# Designing a minibinder against mouse glycoprotein hormone beta-5

This site on mouse glycoprotein hormone beta-5 poses a mixed chemical problem. Its strands expose backbone groups that need hydrogen-bond partners once water is displaced, beside aromatic side chains that call for nonpolar cover. The 82-residue binder meets them with a short strand, a loop and three helices.

Target sequence: SSSGNLHTFVGCAVREFTFMAKKPGCRGLRITTDACWGRCETWEKPILEPPYIEAYHRVCTYNETRQVTVKLPNCAPGVDPFYTYPMAVRCDCGACSTATTECETI

Starting binder: PHHLSINIPVKNLYQLRFLLDFMETFIEQFDDPRLVRRLERLIGRMRRVEQGGSELSEADRRALRRLRRLFMRAFARVAAAQ

Modelled complex:
Amino acid sequence: SSSGNLHTFVGCAVREFTFMAKKPGCRGLRITTDACWGRCETWEKPILEPPYIEAYHRVCTYNETRQVTVKLPNCAPGVDPFYTYPMAVRCDCGACSTATTECETI
Amino acid sequence: PHHLSINIPVKNLYQLRFLLDFMETFIEQFDDPRLVRRLERLIGRMRRVEQGGSELSEADRRALRRLRRLFMRAFARVAAAQ
């Protein structure tokens, strides 16, 4: 149906995500947070002059985050119980970066 | 055209840990056992790096790039099926 097509198209957006935060020596903790993923524009087209390709590649990227730290339960003595992760505040389609980001083209 | 992607930054070992925990949440949904085994091997390698506390070597960075690429291939297949 037409409503089904709208639900299958997923742009780059902040989305709820539940994961198990783990580290050796502590019991894991299930956390629900916000994360970034989705579709971004990517294309290449031939052109008549060198380098003969015009390209535009974007990837769904954490643009703005808040660092969150939680204490994991039941940690063995001497184990640092804190777990830190980025919570997505804003997601954007960003250019590829070899320093922090890889282009993911399929 | 548009492609499905995810890009979690890894500037330190805490972010590497989060990336690996993130990936493991989805791996149970993949229906390709050969791809899952490859992903599990690369995740295991990166876990040893994360738990060892050392900076990522160039070889480790190459392995991380392979892991991201393989994960995104599998991830796109699951998201397309939805």

All structures and effects on binding here are computational judgments from a model of the interface, not measurements. Each round alters the incumbent, the best design so far.

## The binder's loop and helical faces

Round 1 changes Ile6 to Trp, Ile8 to Lys, Asp21 to Trp and Thr25 to Val. Per the model, the set probably impairs recognition severely. In the incumbent, the isoleucines rest on target Trp37 and Tyr62, Asp21 hydrogen-bonds to target Lys22 and Tyr83, and Thr25 touches target Phe17. The variant cannot be placed reliably, and no single change can be blamed.

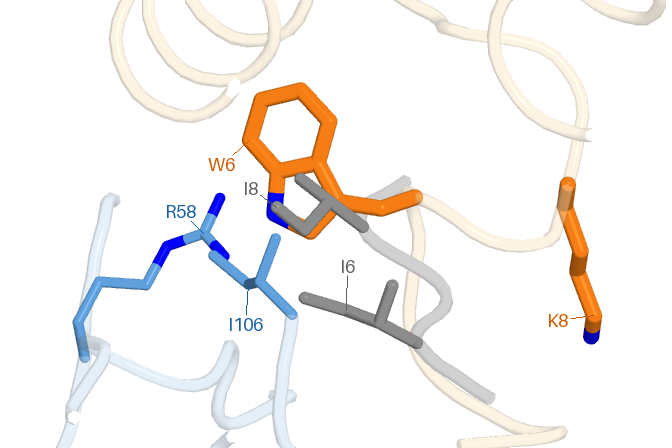
Ile6 to Trp and Ile8 to Lys near target Arg58 and Ile106, with the old binder overlaid on the new pose, old side chains gray, new ones orange and target residues blue. Each close-up shows one of several predicted models, with close polar atoms joined by dashes; some don't hold up in repeat predictions, and the text doesn't count them.

Round 2 changes Ser5 to Trp, Ile8 to Phe, Phe18 to Leu and Arg65 to Asn, and is predicted to leave the binder far less able to bind. No dependable complex emerges. The changes put at risk Ser5's strand pairing, Phe18's seat against target Phe19, Tyr85 and Pro86, and Arg65's salt bridge to target Glu102.

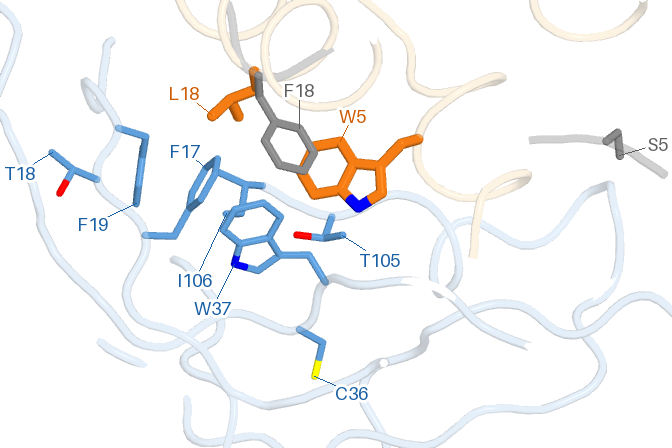
Ser5 to Trp and Phe18 to Leu near target Phe17, Phe19 and Trp37, with the old binder overlaid on the new pose.

Round 3 changes Met72 to Tyr. All told, the variant is expected to bind more weakly. Methionine lies against target Glu104, whereas tyrosine meets target Ile106. Elsewhere, binder Asn7, Ile8 and Asp21 lose packing against target Thr61, Tyr62 and Phe19, respectively, suggesting that the stiffer, bulkier ring disturbs the wider fit.

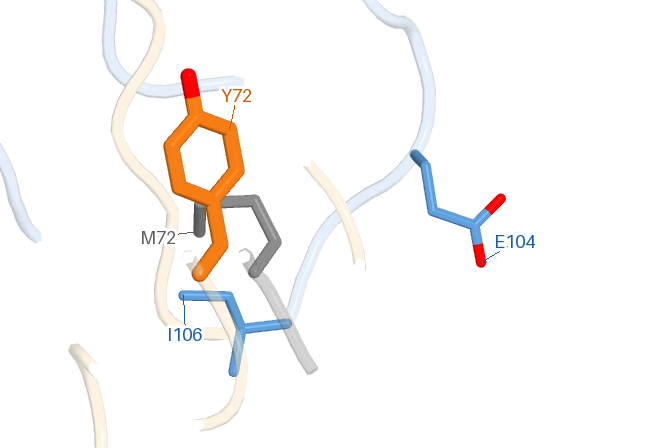
Met72 to Tyr beside target Glu104 and Ile106.

In round 4, as a result of changing Thr25 to Ser, predicted affinity is essentially neither gained nor lost. Serine still touches target Phe17 and adds a backbone hydrogen bond to target Ser3, while binder Asn7 loses its bond to target Thr61. Threonine's methyl group seems dispensable, but the starting design remains the incumbent.

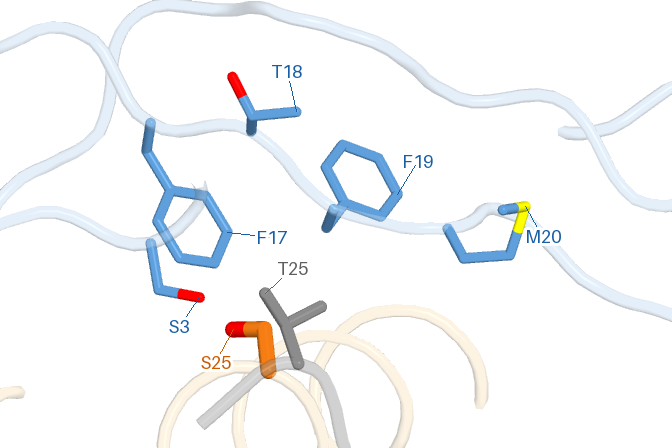
Thr25 to Ser with target Ser3 and Phe17 through Met20.

Round 5 changes Ile6 to Leu, Phe18 to Val, Thr25 to Ile and Gln82 to Asn. Per the model, recognition probably suffers greatly, and no trustworthy arrangement is found. Gln82 has no steady contact to lose, whereas valine could hardly fill Phe18's space by target Phe19 and Tyr85. Loss of that ring is a suspect, as in round 2, though neither round isolates it.

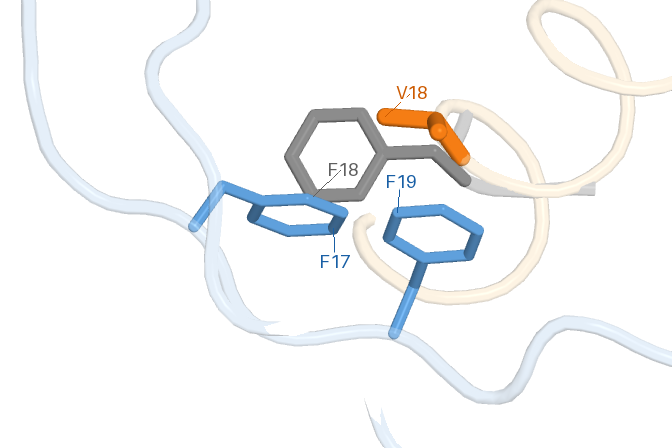
Phe18 to Val near target Phe17 and Phe19, with the old binder overlaid on the new pose.

## The paired strand and the surface around target Phe17

Round 6 changes Pro1 to His, His2 to Asn, Leu4 to Glu and Phe22 to Tyr. The binder is predicted to be about as able to bind as before, and the incumbent stays. Position 1 keeps its backbone bond to target Thr42, and Asn2 still lies along target Arg39 and Cys40. Glu4 gives up leucine's contact with target Trp37, while Tyr22 stays on target Phe17 and adds a bond to the backbone of target Cys36. Gains and losses may cancel.

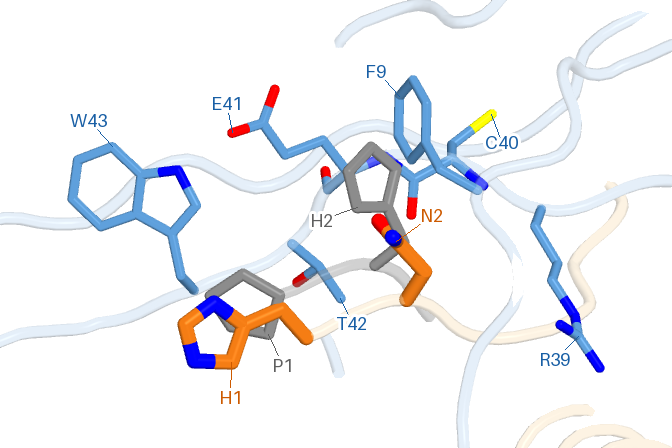
His2 to Asn and Pro1 to His along target Phe9 and Arg39 through Trp43.

Round 7 changes Phe22 to Val. All told, the variant is computed to bind more strongly, and it becomes the incumbent. Both side chains touch target Phe17, and binder Thr25 now rests on target Phe19 rather than Phe17. A smaller hydrophobic group may let the helix settle differently in this background, but the contacts do not clearly explain the gain.

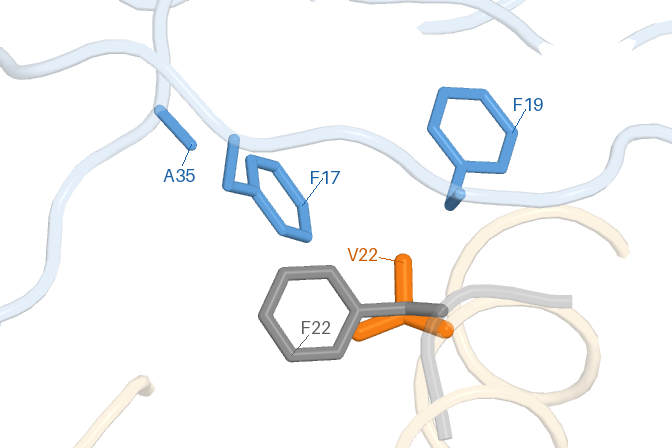
Phe22 to Val beside target Phe17, Phe19 and Ala35.

Round 8 changes Leu4 to Arg, Thr25 to Asn and Gln51 to Val, and as a result predicted affinity falls. Arg4 retains leucine's packing partners but brings a positive charge close to target Arg15 and Arg39, making repulsion a plausible cause. Asn25 also trades target Phe19 for Phe17, while Val51 keeps the contact with target Pro24.

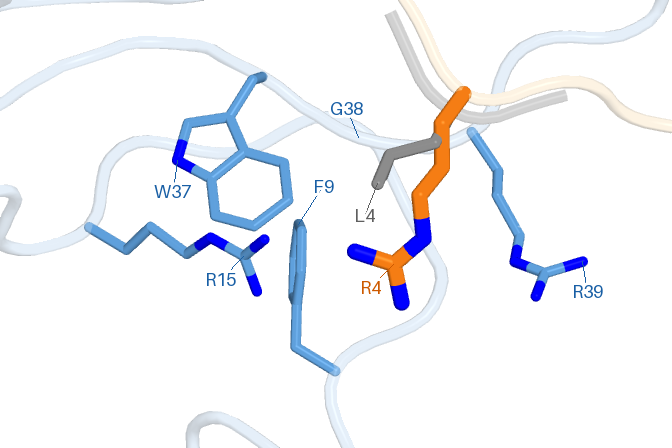
Leu4 to Arg among target Phe9, Arg15, Trp37, Gly38 and Arg39.

Round 9 changes Phe26 to Tyr, which per the model probably leaves recognition much as it is. The ring stays on target Phe17 and gains a hydrogen bond to the backbone of target Thr18. That bond may only repay the cost of taking a hydroxyl out of water. The incumbent keeps Phe26.

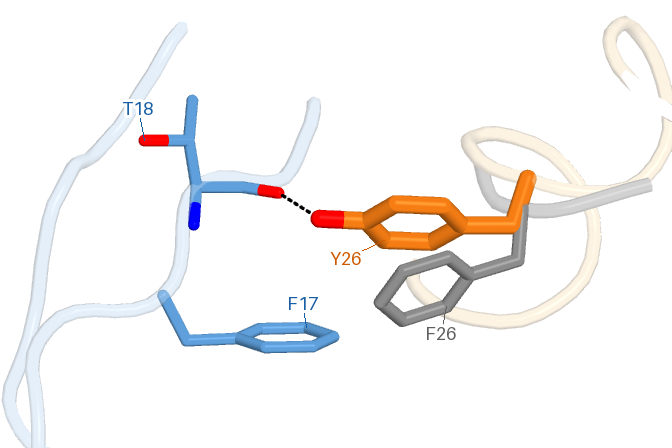
Phe26 to Tyr beside target Phe17 and Thr18.

Round 10 changes Ile8 to Trp and is expected to leave the binder much less able to bind. From the loop, isoleucine touches target Tyr62, and tryptophan also reaches target Phe17, Ala35 and Trp37. However, binder Leu4 comes off target Trp37 and binder Asn7 off target Val59. The large indole appears to win its contacts at its neighbors' expense.

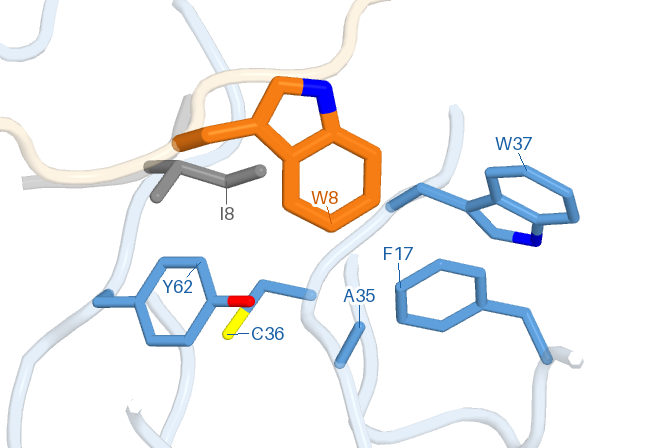
Ile8 to Trp among target Phe17, Ala35, Cys36, Trp37 and Tyr62.

Round 11 changes Ser5 to Ile. All told, modelled binding is far weaker. Serine pairs its backbone with target Gly38 and also bonds to the backbone of target Cys60. Isoleucine instead pairs with target Cys36, the binder shifts, and its Pro1 loses the bond to target Thr42. A small polar side chain here seems to help keep the strands in register.

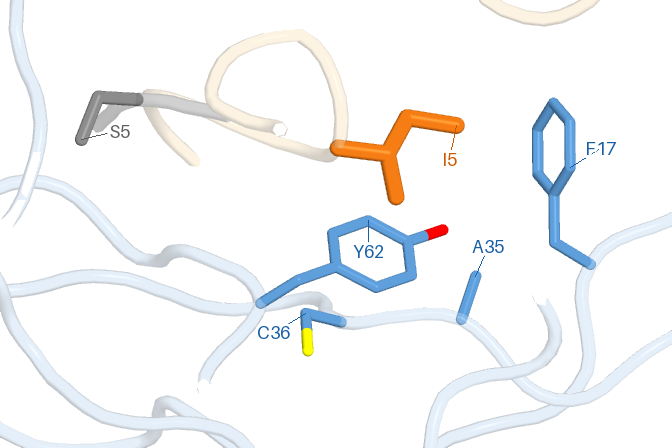
Ser5 to Ile near target Phe17, Ala35, Cys36 and Tyr62, with the old binder overlaid on the new pose.

## The helix edges and the strand tip

Round 12 changes Gln15 to His, Asp21 to Asn, Val22 to Phe and Phe26 to Tyr. As a result, predicted affinity is gained, and all four pass into the new incumbent. His15 reaches target Pro86, where glutamine has no steady partner. Asn21 sheds a charge and the contact with target Phe19 but keeps the bonds to target Tyr83 and the Lys22 backbone. Phe22 touches target Phe17 as valine does, and Tyr26 exchanges that ring for a bond to the target's Thr18 backbone. Credit cannot be divided, and the return of Phe22 suggests that the preferred size there may depend on its neighbors.

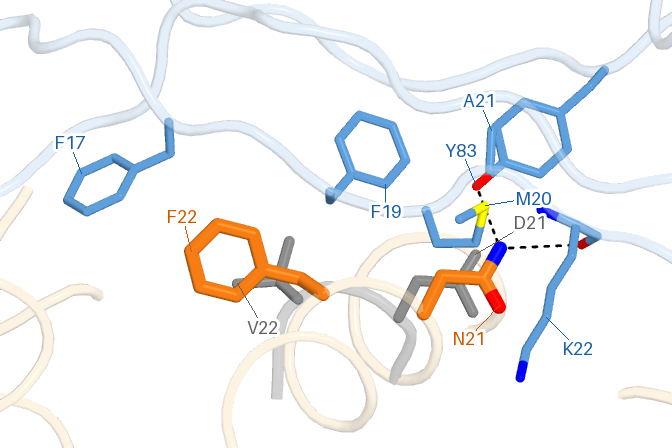
Asp21 to Asn and Val22 to Phe with target Phe17, Phe19, Lys22 and Tyr83.

Round 13 changes His2 to Val, which per the model probably impairs recognition sharply. Valine still lies along target Arg39, Cys40 and Glu41 but misses target Phe9. Binder Leu4 and Pro9 also lose target Trp37 and Tyr62, respectively. Since asparagine is tolerated within the round 6 set, this position may prefer a polar side chain without a branch next to the backbone.

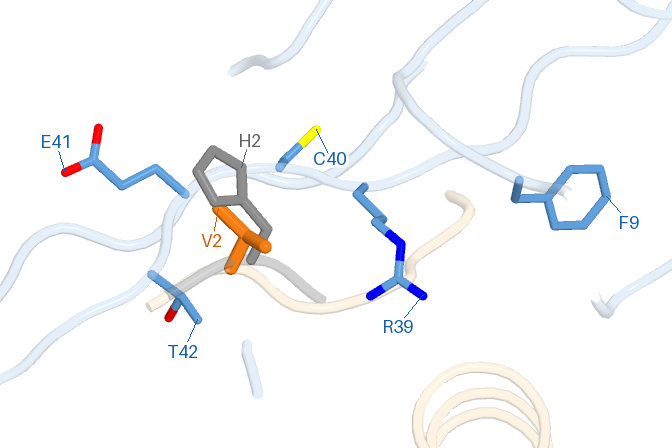
His2 to Val beside target Phe9 and Arg39 through Thr42.

Round 14 changes Phe18 to Met, Tyr26 to Ile, Arg65 to Asn and Phe75 to Asn. The binder is predicted to be far less able to bind, and its position becomes uncertain. Arg65 only grazes target Glu102 in the incumbent, so the aromatic losses look more serious: Phe18 covers target Phe19 and Tyr85, Tyr26 bonds to target Thr18, and Phe75 spans target Phe17 and Trp37.

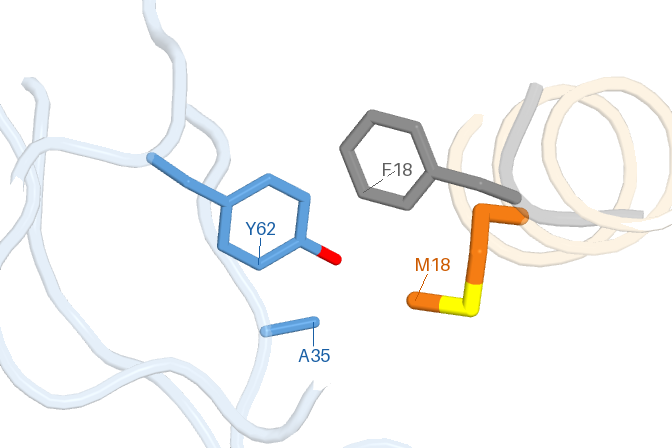
Phe18 to Met near target Ala35 and Tyr62, with the old binder overlaid on the new pose.

Round 15 changes Tyr14 to Asp, Glu40 to Arg and Ala76 to Pro. All told, the variant is expected to bind slightly more strongly, and it becomes the incumbent. Asp14 keeps target Thr84 but drops tyrosine's contacts with target Gln67, Tyr85 and Pro86. Position 40 has no steady contact either way, and Pro76 touches target Trp37 as alanine does. Binder Arg61 and Arg68 newly engage target Thr101, and binder Tyr26 regains target Phe17. The benefit may be indirect, since contacts at the changed positions do not explain it.

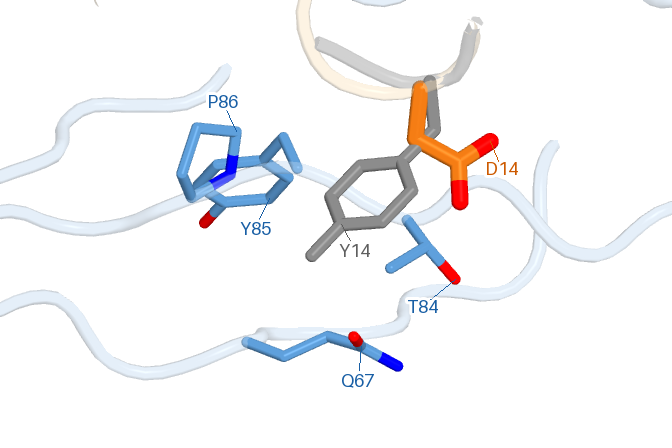
Tyr14 to Asp with target Gln67, Thr84, Tyr85 and Pro86.

## The whole interface

The round 15 design is the best overall, with a confidently modelled interface and a far better predicted outcome than the start. It differs from the starting binder by Asp14, His15, Asn21, Tyr26, Arg40 and Pro76.

Final binder: PHHLSINIPVKNLDHLRFLLNFMETYIEQFDDPRLVRRLRRLIGRMRRVEQGGSELSEADRRALRRLRRLFMRAFPRVAAAQ

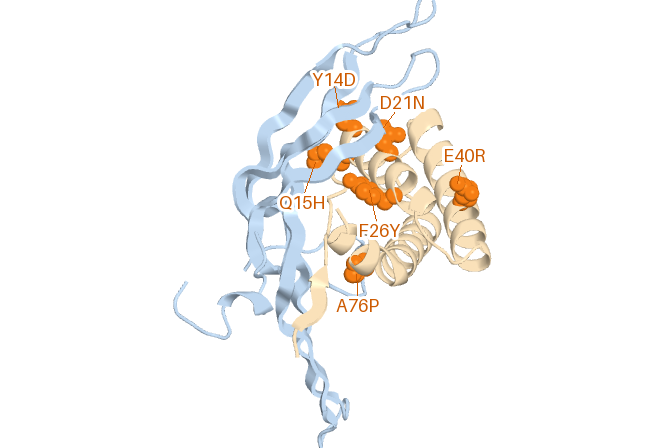
The final complex, with the target pale blue, the binder pale orange and side chains that differ from the start as orange spheres.

The predictions favor a binder whose strand and loop pair with the backbone of target Thr42, Cys40, Gly38 and Cys60. Along this stretch they favor a polar residue such as histidine at position 2, serine at 5, and moderately sized aliphatic groups at 4, 6 and 8 against target Trp37 and Tyr62.

On the helices, the favored designs keep Phe18 against target Phe19, Tyr85 and Pro86, a hydrophobic residue at 22 against target Phe17, and Phe75 across target Phe17 and Trp37. Asn21 and Tyr26 supply hydrogen bonds alongside. Support for positions 18, 21 and 75 comes only from grouped changes, and Tyr26 alone is about neutral.

The predictions argue against isoleucine at 5, valine at 2, tryptophan at 8, tyrosine at 72 and, less directly, positive charge at 4. They favor preserving the strand register and the neighbors' packing over adding contacts through a bigger side chain.